Side-chain swaps in a minibinder designed against a DUF2750 protein

The target was a DUF2750 domain-containing protein from Candidatus Paracaedibacteraceae, possibly a single domain of it.

Target sequence: MNSELDLEKEFNGRALKFIEEAVATEKIYVLVQDKMCVQTESLEFTREDDEPLDTIPLWTESYVENAKTWAEDYATLEEMPVSYLIEEFLPEIEEGYCSVGLNWDQDGIGRELPPFHLVQLLVKQVKEGKITEKDLDISEE

Starting binder sequence: SPNPERERNAIIAAELFEALREAKSVDERKAAIDEVFEQYDPETAIGVGRIVLERDMGGRFAAVTDYILRKMEEAAQ

Predicted starting complex, target first:
């Protein structure tokens, strides 16, 4: 049905919308089960020893229905302020070798980013407001 | 670190999920699964199957879970 390129553009579009909406609404949503954020196996990243990373998916307001459809009765959405996301949550999970998923679809598929990369983009969105697909790529150092 | 093989498998899994959602019967779902195992090498098809099983959180495709597992076992032989 869709070409591989079209799917990549869709994944990137939802990730860009996450960054835009998170800043505009100042809130995001996570799925919680048994008092823990839902984690899945990363589809984009592995550890240096080829063991899987975990990923914590996040949604903004326009995409919470994807999360509800995906989780059904397994988990429930909880709101998180963006200030807490940036200052506490993302730094903590960076130390835990997790990535974050951004506005995944109803099947739990979509773009991931490293947590500090997401922090950088959220700050850039606040300051400049023009995040593009190139910003989603991991920079050279 | 990024893993291009896993990223490719995720794209194939997204296409399979779309086919599973659009299917109107269990037989059509099985046919979509068959196409993946026919079109891709065994290692890729097994990886795609694993993604579908891991990501089917709510059990929406439970009727074909055993079928996917059997196809993966056959491909691993």

All structures and binding outcomes described here were computed, and none was measured.

Round 1 introduced E15M into the binder's first helix, where the glutamate had rested against target L7. Relative to the starting design, predicted binding improved. The methionine kept that contact and also reached target E4. A flexible, nonpolar side chain probably suited the leucine better and removed a negative charge from beside an acidic helix. E15M was carried forward, and this variant became the incumbent, the best design so far.

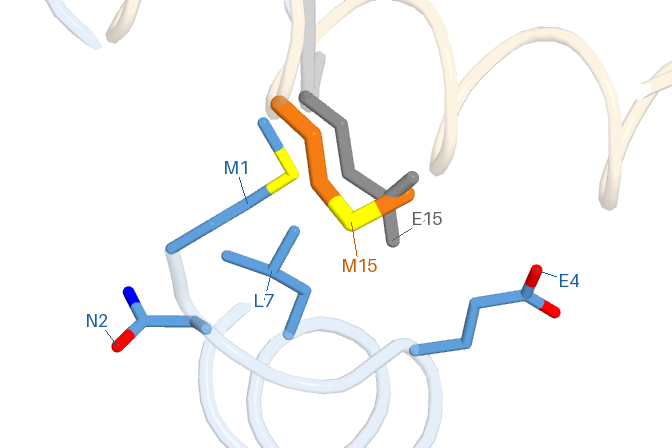
Binder swap E15M near target M1, N2, E4 and L7, with the old side chain gray, the new one orange and target residues blue. Dashes in these pictures mark polar contacts in a single prediction; the discussion ignores those that don't recur across predictions.

Round 2 combined E54R/R60P. Binder E54, in the third helix, had hydrogen-bonded to the backbone of target E41, while loop residue R60 had formed salt bridges with target E72 and D107 and a hydrogen bond to the Q106 backbone. The variant was predicted to be a weaker binder than the incumbent. R54 paired with target E41, but P60 made no lasting contact, and binder S1 and E7 lost their backbone hydrogen bonds to the target. Removing an arginine that linked two acidic residues was a plausible cost, although neither swap was tested alone.

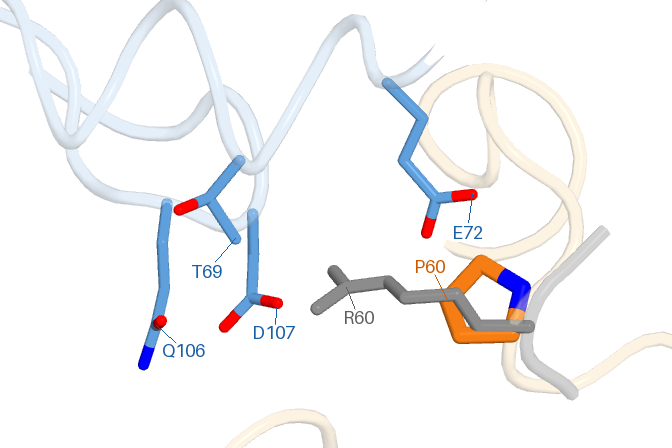
Binder swap R60P with target T69, E72, Q106 and D107.

Round 3 tested E7D/R55L. Binder E7 had lain against the like-charged target E44, with a backbone hydrogen bond to L43. Binder R55 had touched target L43 and W104 and hydrogen-bonded to T40 and the backbones of E41 and G108, while its own backbone bonded to W70. Predicted affinity diminished. D7 kept the backbone bond and the charge repulsion but lost its packing. L55 touched target T40 and I109, yet retained only the W70 hydrogen bond. Leucine could not supply arginine's polar network, which probably contributed to the decline.

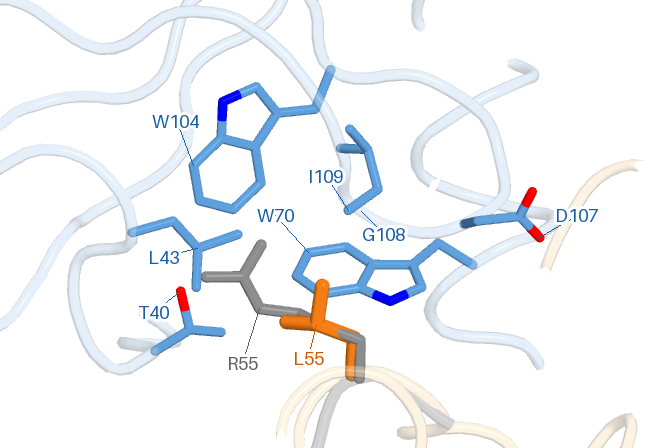
Binder swap R55L with target T40, L43, W70, W104, D107, G108 and I109.

Round 4 paired A14G/E54L. Binder A14, in the first helix, had sat against target I109, and E54 had bonded to the target E41 backbone. With these swaps, modelled association seemed to hold, and the incumbent was kept. G14 only grazed target L7 and I109, and L54 leaned on E41 without the hydrogen bond. Unless opposing effects cancelled, neither the alanine methyl nor that bond was essential.

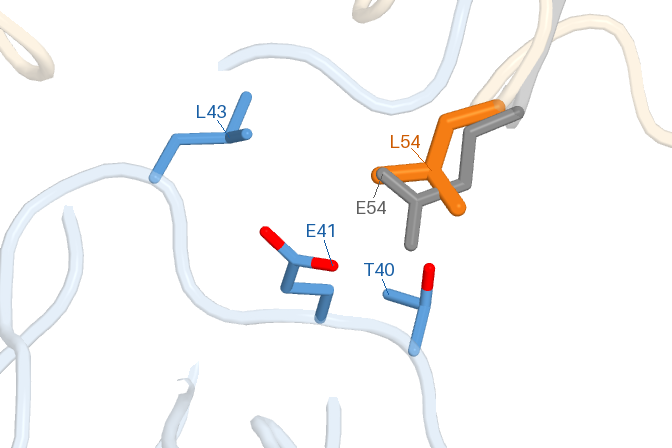
Binder swap E54L with target T40, E41 and L43.

Round 5 made the swaps R21D/E54R. Binder R21 had lain along target Q106 and formed a salt bridge with D107, and E54 had its bond to the target E41 backbone. Relative to the incumbent, computed binding deteriorated. R54 again paired with target E41, whereas D21 put a negative charge next to D107. Turning an attraction into a repulsion was a likely penalty, though R54 may have shared the blame.

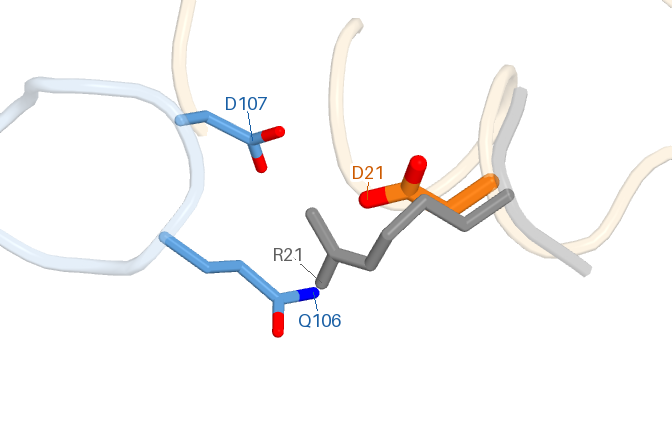
Binder swap R21D with target Q106 and D107.

Round 6 examined F17Y/R21S, both in the first helix. Binder F17 had rested on target D107 and I109, beside the contacts of R21 with target Q106 and D107. This variant was predicted to be a far weaker binder. Y17 kept the same neighbors, but S21 had no stable partner, and the salt bridge between binder R50 and target E41 disappeared. Serine was evidently too short to replace arginine, and the tyrosine hydroxyl may have been poorly accommodated as well.

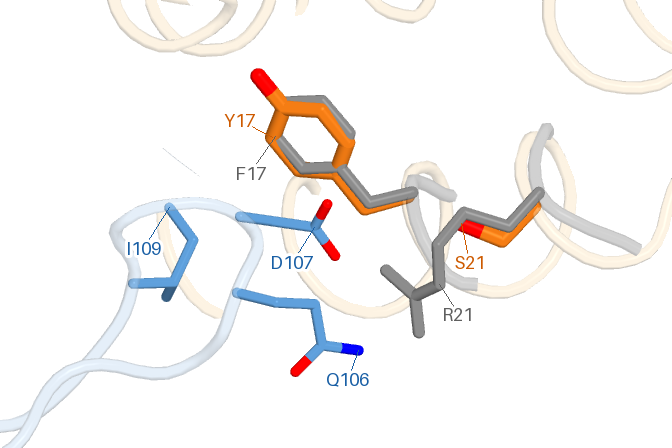
Binder swaps F17Y/R21S with target Q106, D107 and I109.

Round 7 brought together A14N/R21H, replacing the binder alanine beside target I109 and the arginine that met target Q106 and D107. Expected affinity fell below the incumbent's. N14 touched target L7, F11 and I109 and hydrogen-bonded to D105, while H21 exchanged the D107 salt bridge for a hydrogen bond. Histidine is mostly neutral, so lost charge pairing may have mattered, as may placing an amide among nonpolar side chains.

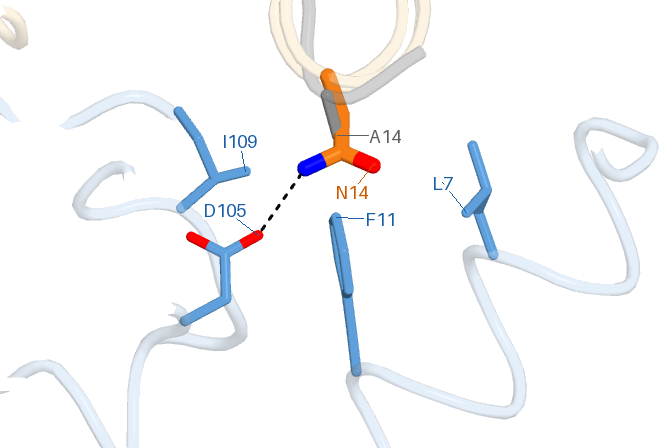
Binder swap A14N with target L7, F11, D105 and I109.

Round 8 applied R6I/R60V. Binder R6, in the first helix, had formed a salt bridge with target E41 and bonded to the S42 backbone; R60 had engaged target E72, Q106 and D107. With these swaps, modelled association seemed to deteriorate. I6 settled against target L43, and V60 merely brushed E72. The added nonpolar contact apparently could not compensate for removing positive charges from these acidic loops.

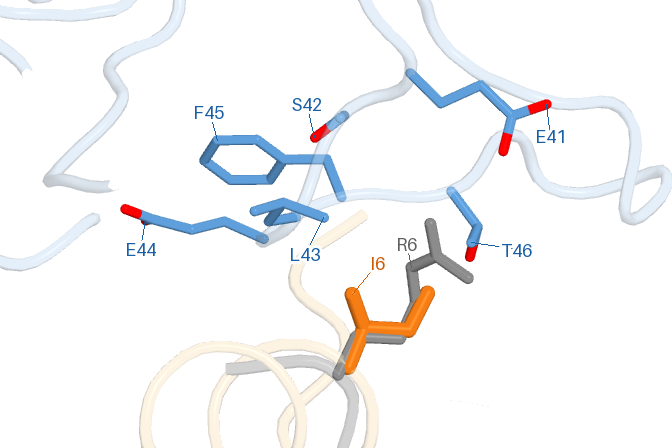
Binder swap R6I with target E41, S42, L43, E44, F45 and T46.

Round 9 tested A14F alone, at the binder alanine adjoining target I109. Predicted binding deteriorated sharply. The phenylalanine touched target L7, F11, D105 and I109, so the added contacts did not explain the outcome. One inference was that the space was too tight for a ring, which would crowd the binder helix against the target.

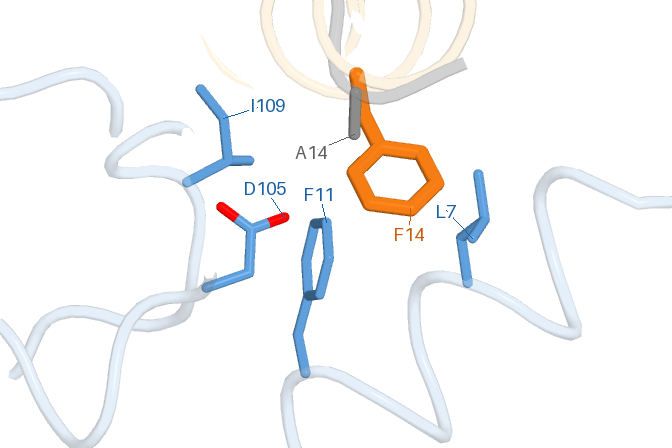
Binder swap A14F with target L7, F11, D105 and I109.

Round 10 combined S1Q/R55V. Binder S1 had made a backbone hydrogen bond with target T46, and R55 had engaged target T40, E41, L43, W70, W104 and G108. The variant was modelled as weaker than the incumbent. Q1 preserved the backbone bond, but V55 kept only its backbone link to target W70, and binder R50 and E54 both lost their bonds to target E41. As with leucine, losing arginine's reach and hydrogen-bond donors was the likelier cause.

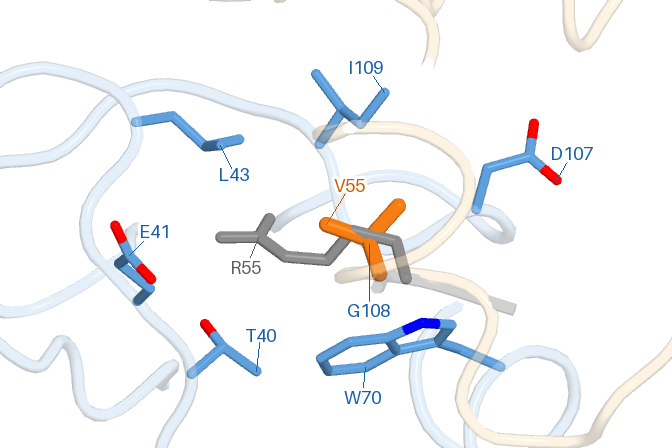
Binder swap R55V with target T40, E41, L43, W70, D107, G108 and I109.

Round 11 introduced E7Q/I12L into the first helix. Binder E7 had bonded to the target L43 backbone while lying against the acidic E44, and I12 had scarcely reached target E4. Predicted affinity improved over the incumbent. Q7 kept both contacts without the charge repulsion, L12 packed against target E4, and binder R55 gained a contact with target G108. Relief of repulsion and closer packing could each have helped. Both swaps joined E15M in the new incumbent.

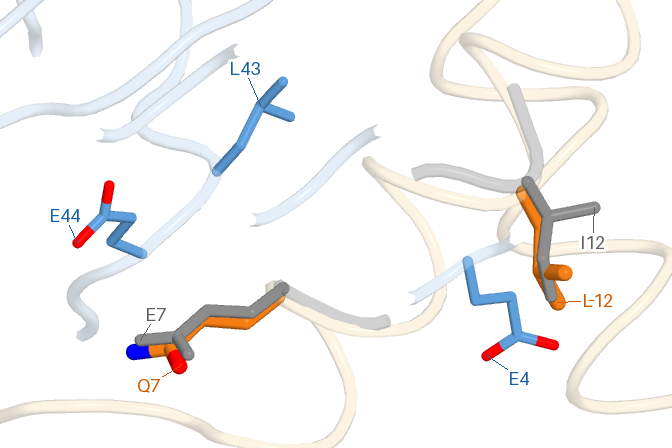
Binder swaps E7Q/I12L with target E4, L43 and E44.

Round 12 tested F17Y/M57F. Binder F17 had lain on target D107 and I109, and loop residue M57 had nestled against target W70, A71 and Y74. With these swaps, computed association seemed to deteriorate severely. Y17 kept its neighbors, and F57 added target V38 and A75 to the methionine's contacts, which offered no clear explanation. The rigid ring may have fitted poorly. Alternatively, the tyrosine hydroxyl may have been costly, since F17Y had also featured in the large predicted loss of round 6.

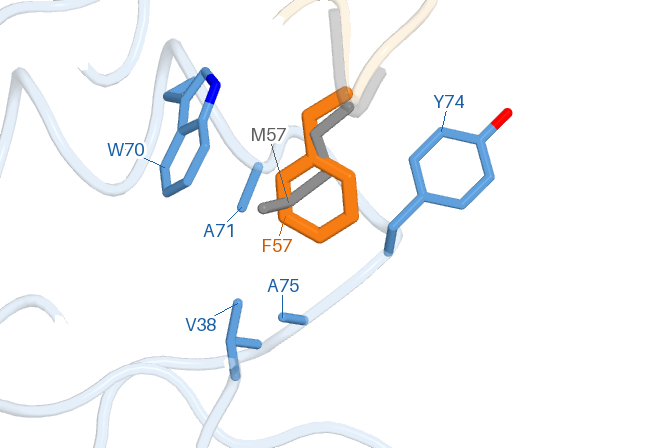
Binder swap M57F with target V38, W70, A71, Y74 and A75.

Round 13 paired A14L/G58K. In the incumbent, binder A14 touched target F11 and I109, and loop residue G58 only skimmed target W70 and E72. Predicted binding became far worse. L14 additionally reached target L7, while K58 contacted A71 and E72 and formed a salt bridge with D73. However, binder Q7 lost its backbone bond to target L43, and binder N3 separated from target T46. Crowding at position 14 may have shifted the helix, though replacing a loop glycine could also have caused strain.

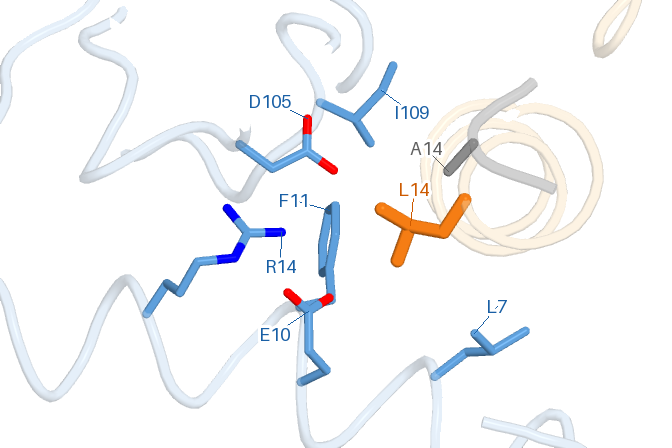
Binder swap A14L with target L7, E10, F11, R14, D105 and I109.

Round 14 examined S1D/Y40G. Binder S1 had its backbone bond to target T46, and binder Y40, in a loop, had only marginal contact with target E4. The variant was expected to bind more weakly than the incumbent. D1 kept the bond and G40 made no persistent contact, so the interface changed too little to explain this. Extra negative charge near an acidic target, or poorer support within the binder, might have been responsible.

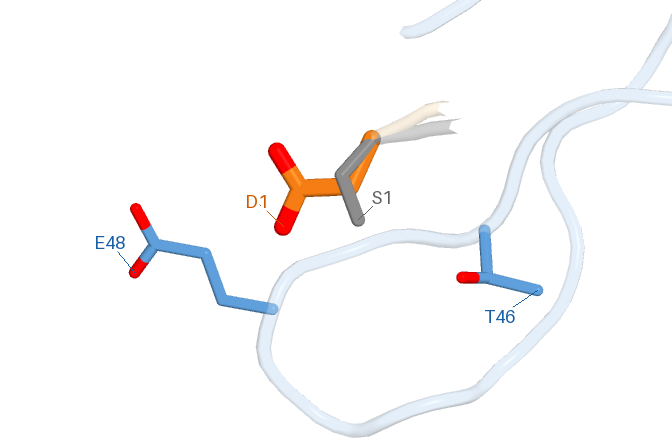
Binder swap S1D with target T46 and E48.

Round 15 made the single swap A14Y, where the binder alanine had touched target F11 and I109. Modelled affinity diminished greatly. The tyrosine met target L7, F11 and D105 but not I109, while binder I11 and L12 lost their packing against target L7 and E4, respectively. Together with A14F, this suggested that a bulky residue here wedged the two proteins apart.

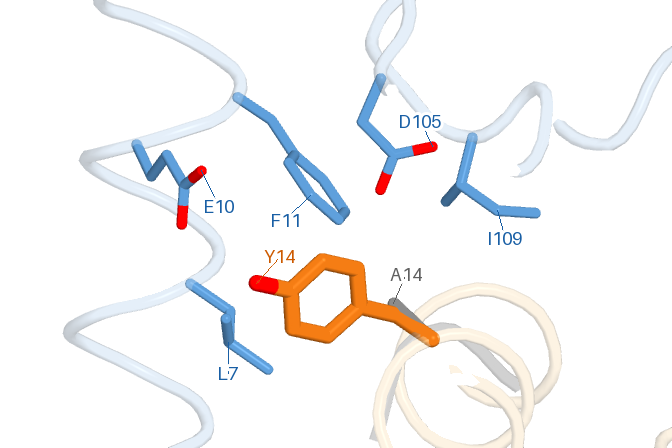
Binder swap A14Y with target L7, E10, F11, D105 and I109.

Round 16 combined E18Q/E54R. Binder E18 had lightly brushed target M1 and N2, and E54 had touched target E41 and bonded to its backbone. With these swaps, predicted association seemed to weaken. Q18 remained peripheral, and R54 again formed a salt bridge with target E41. Every variant carrying E54R had fared worse, though always with a second swap. Since neutral leucine had been tolerated, another positive charge near binder R6, R50 and R55 may have been unfavorable.

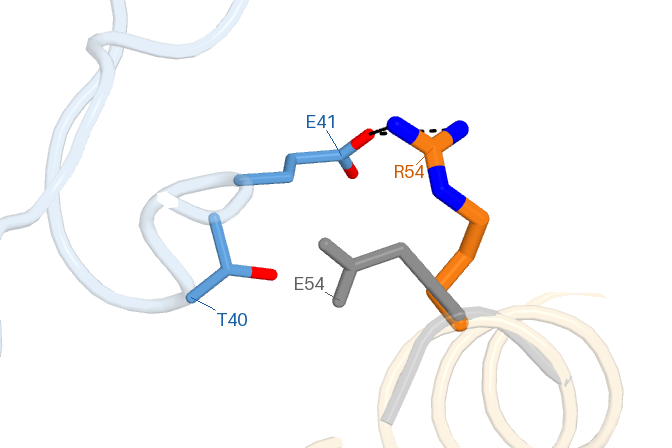
Binder swap E54R with target T40 and E41.

Round 17 tested Q7R/L12V. Binder Q7 had bonded to the target L43 backbone and lain against E44, and L12 had rested on target E4. Predicted binding persisted essentially unchanged, and the incumbent stayed. R7 kept those contacts and gained a salt bridge with target E8, but also approached the like-charged target R111. V12 made only slight contact with target E4. Gains and losses may have balanced.

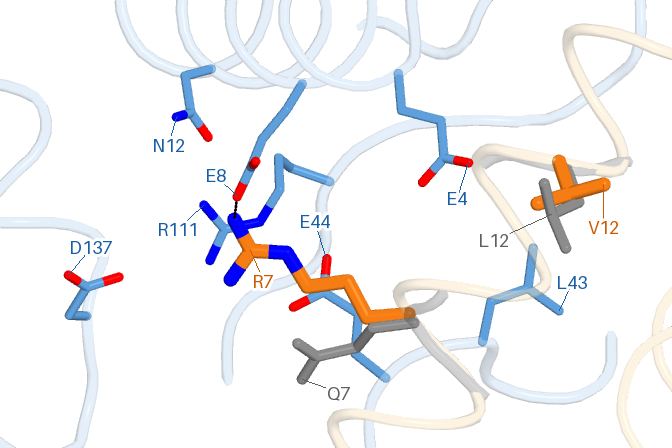
Binder swaps Q7R/L12V with target E4, E8, N12, L43, E44, R111 and D137.

The best design overall came from round 11 and carried E7Q/I12L/E15M. It had a confidently modelled interface and was predicted to bind far better than the starting design.

Final binder sequence: SPNPERQRNAILAAMLFEALREAKSVDERKAAIDEVFEQYDPETAIGVGRIVLERDMGGRFAAVTDYILRKMEEAAQ

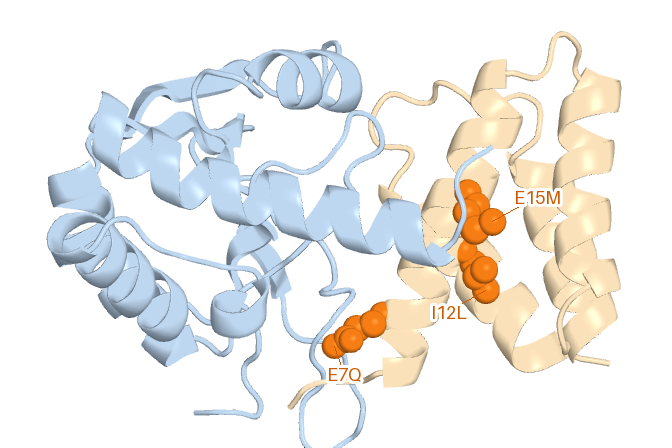
The final complex, with the target pale blue, the binder pale orange and side chains differing from the start shown as orange spheres.

The predictions favored a binder that met this target's acidic loops with well-placed arginines: R6 at target E41, R21 at D107, R60 between E72 and D107, and R55 bonding to the backbones of E41 and G108. Every variant lacking one of these fared worse, although each also carried another swap. Backbone hydrogen bonds from binder positions 1, 3 and 7 to target T46, E44 and L43 completed the polar framework. Nonpolar contact came from binder A10 and I51 at target L43, I11, L12 and M15 along target E4 and L7, F17 at target I109, and M57 at target W70, A71 and Y74.

The models preferred methionine to glutamate at binder position 15, a non-acidic residue at position 7, and a very small one, alanine or glycine, at position 14. They most clearly disfavored aromatic bulk at position 14 and, less certainly, tyrosine at 17, aspartate at 21, arginine at 54 and phenylalanine at 57. Extra contacts or salt bridges did not reliably improve predicted binding; the gains came from modest swaps that removed acidic side chains and refined packing while leaving the arginines in place.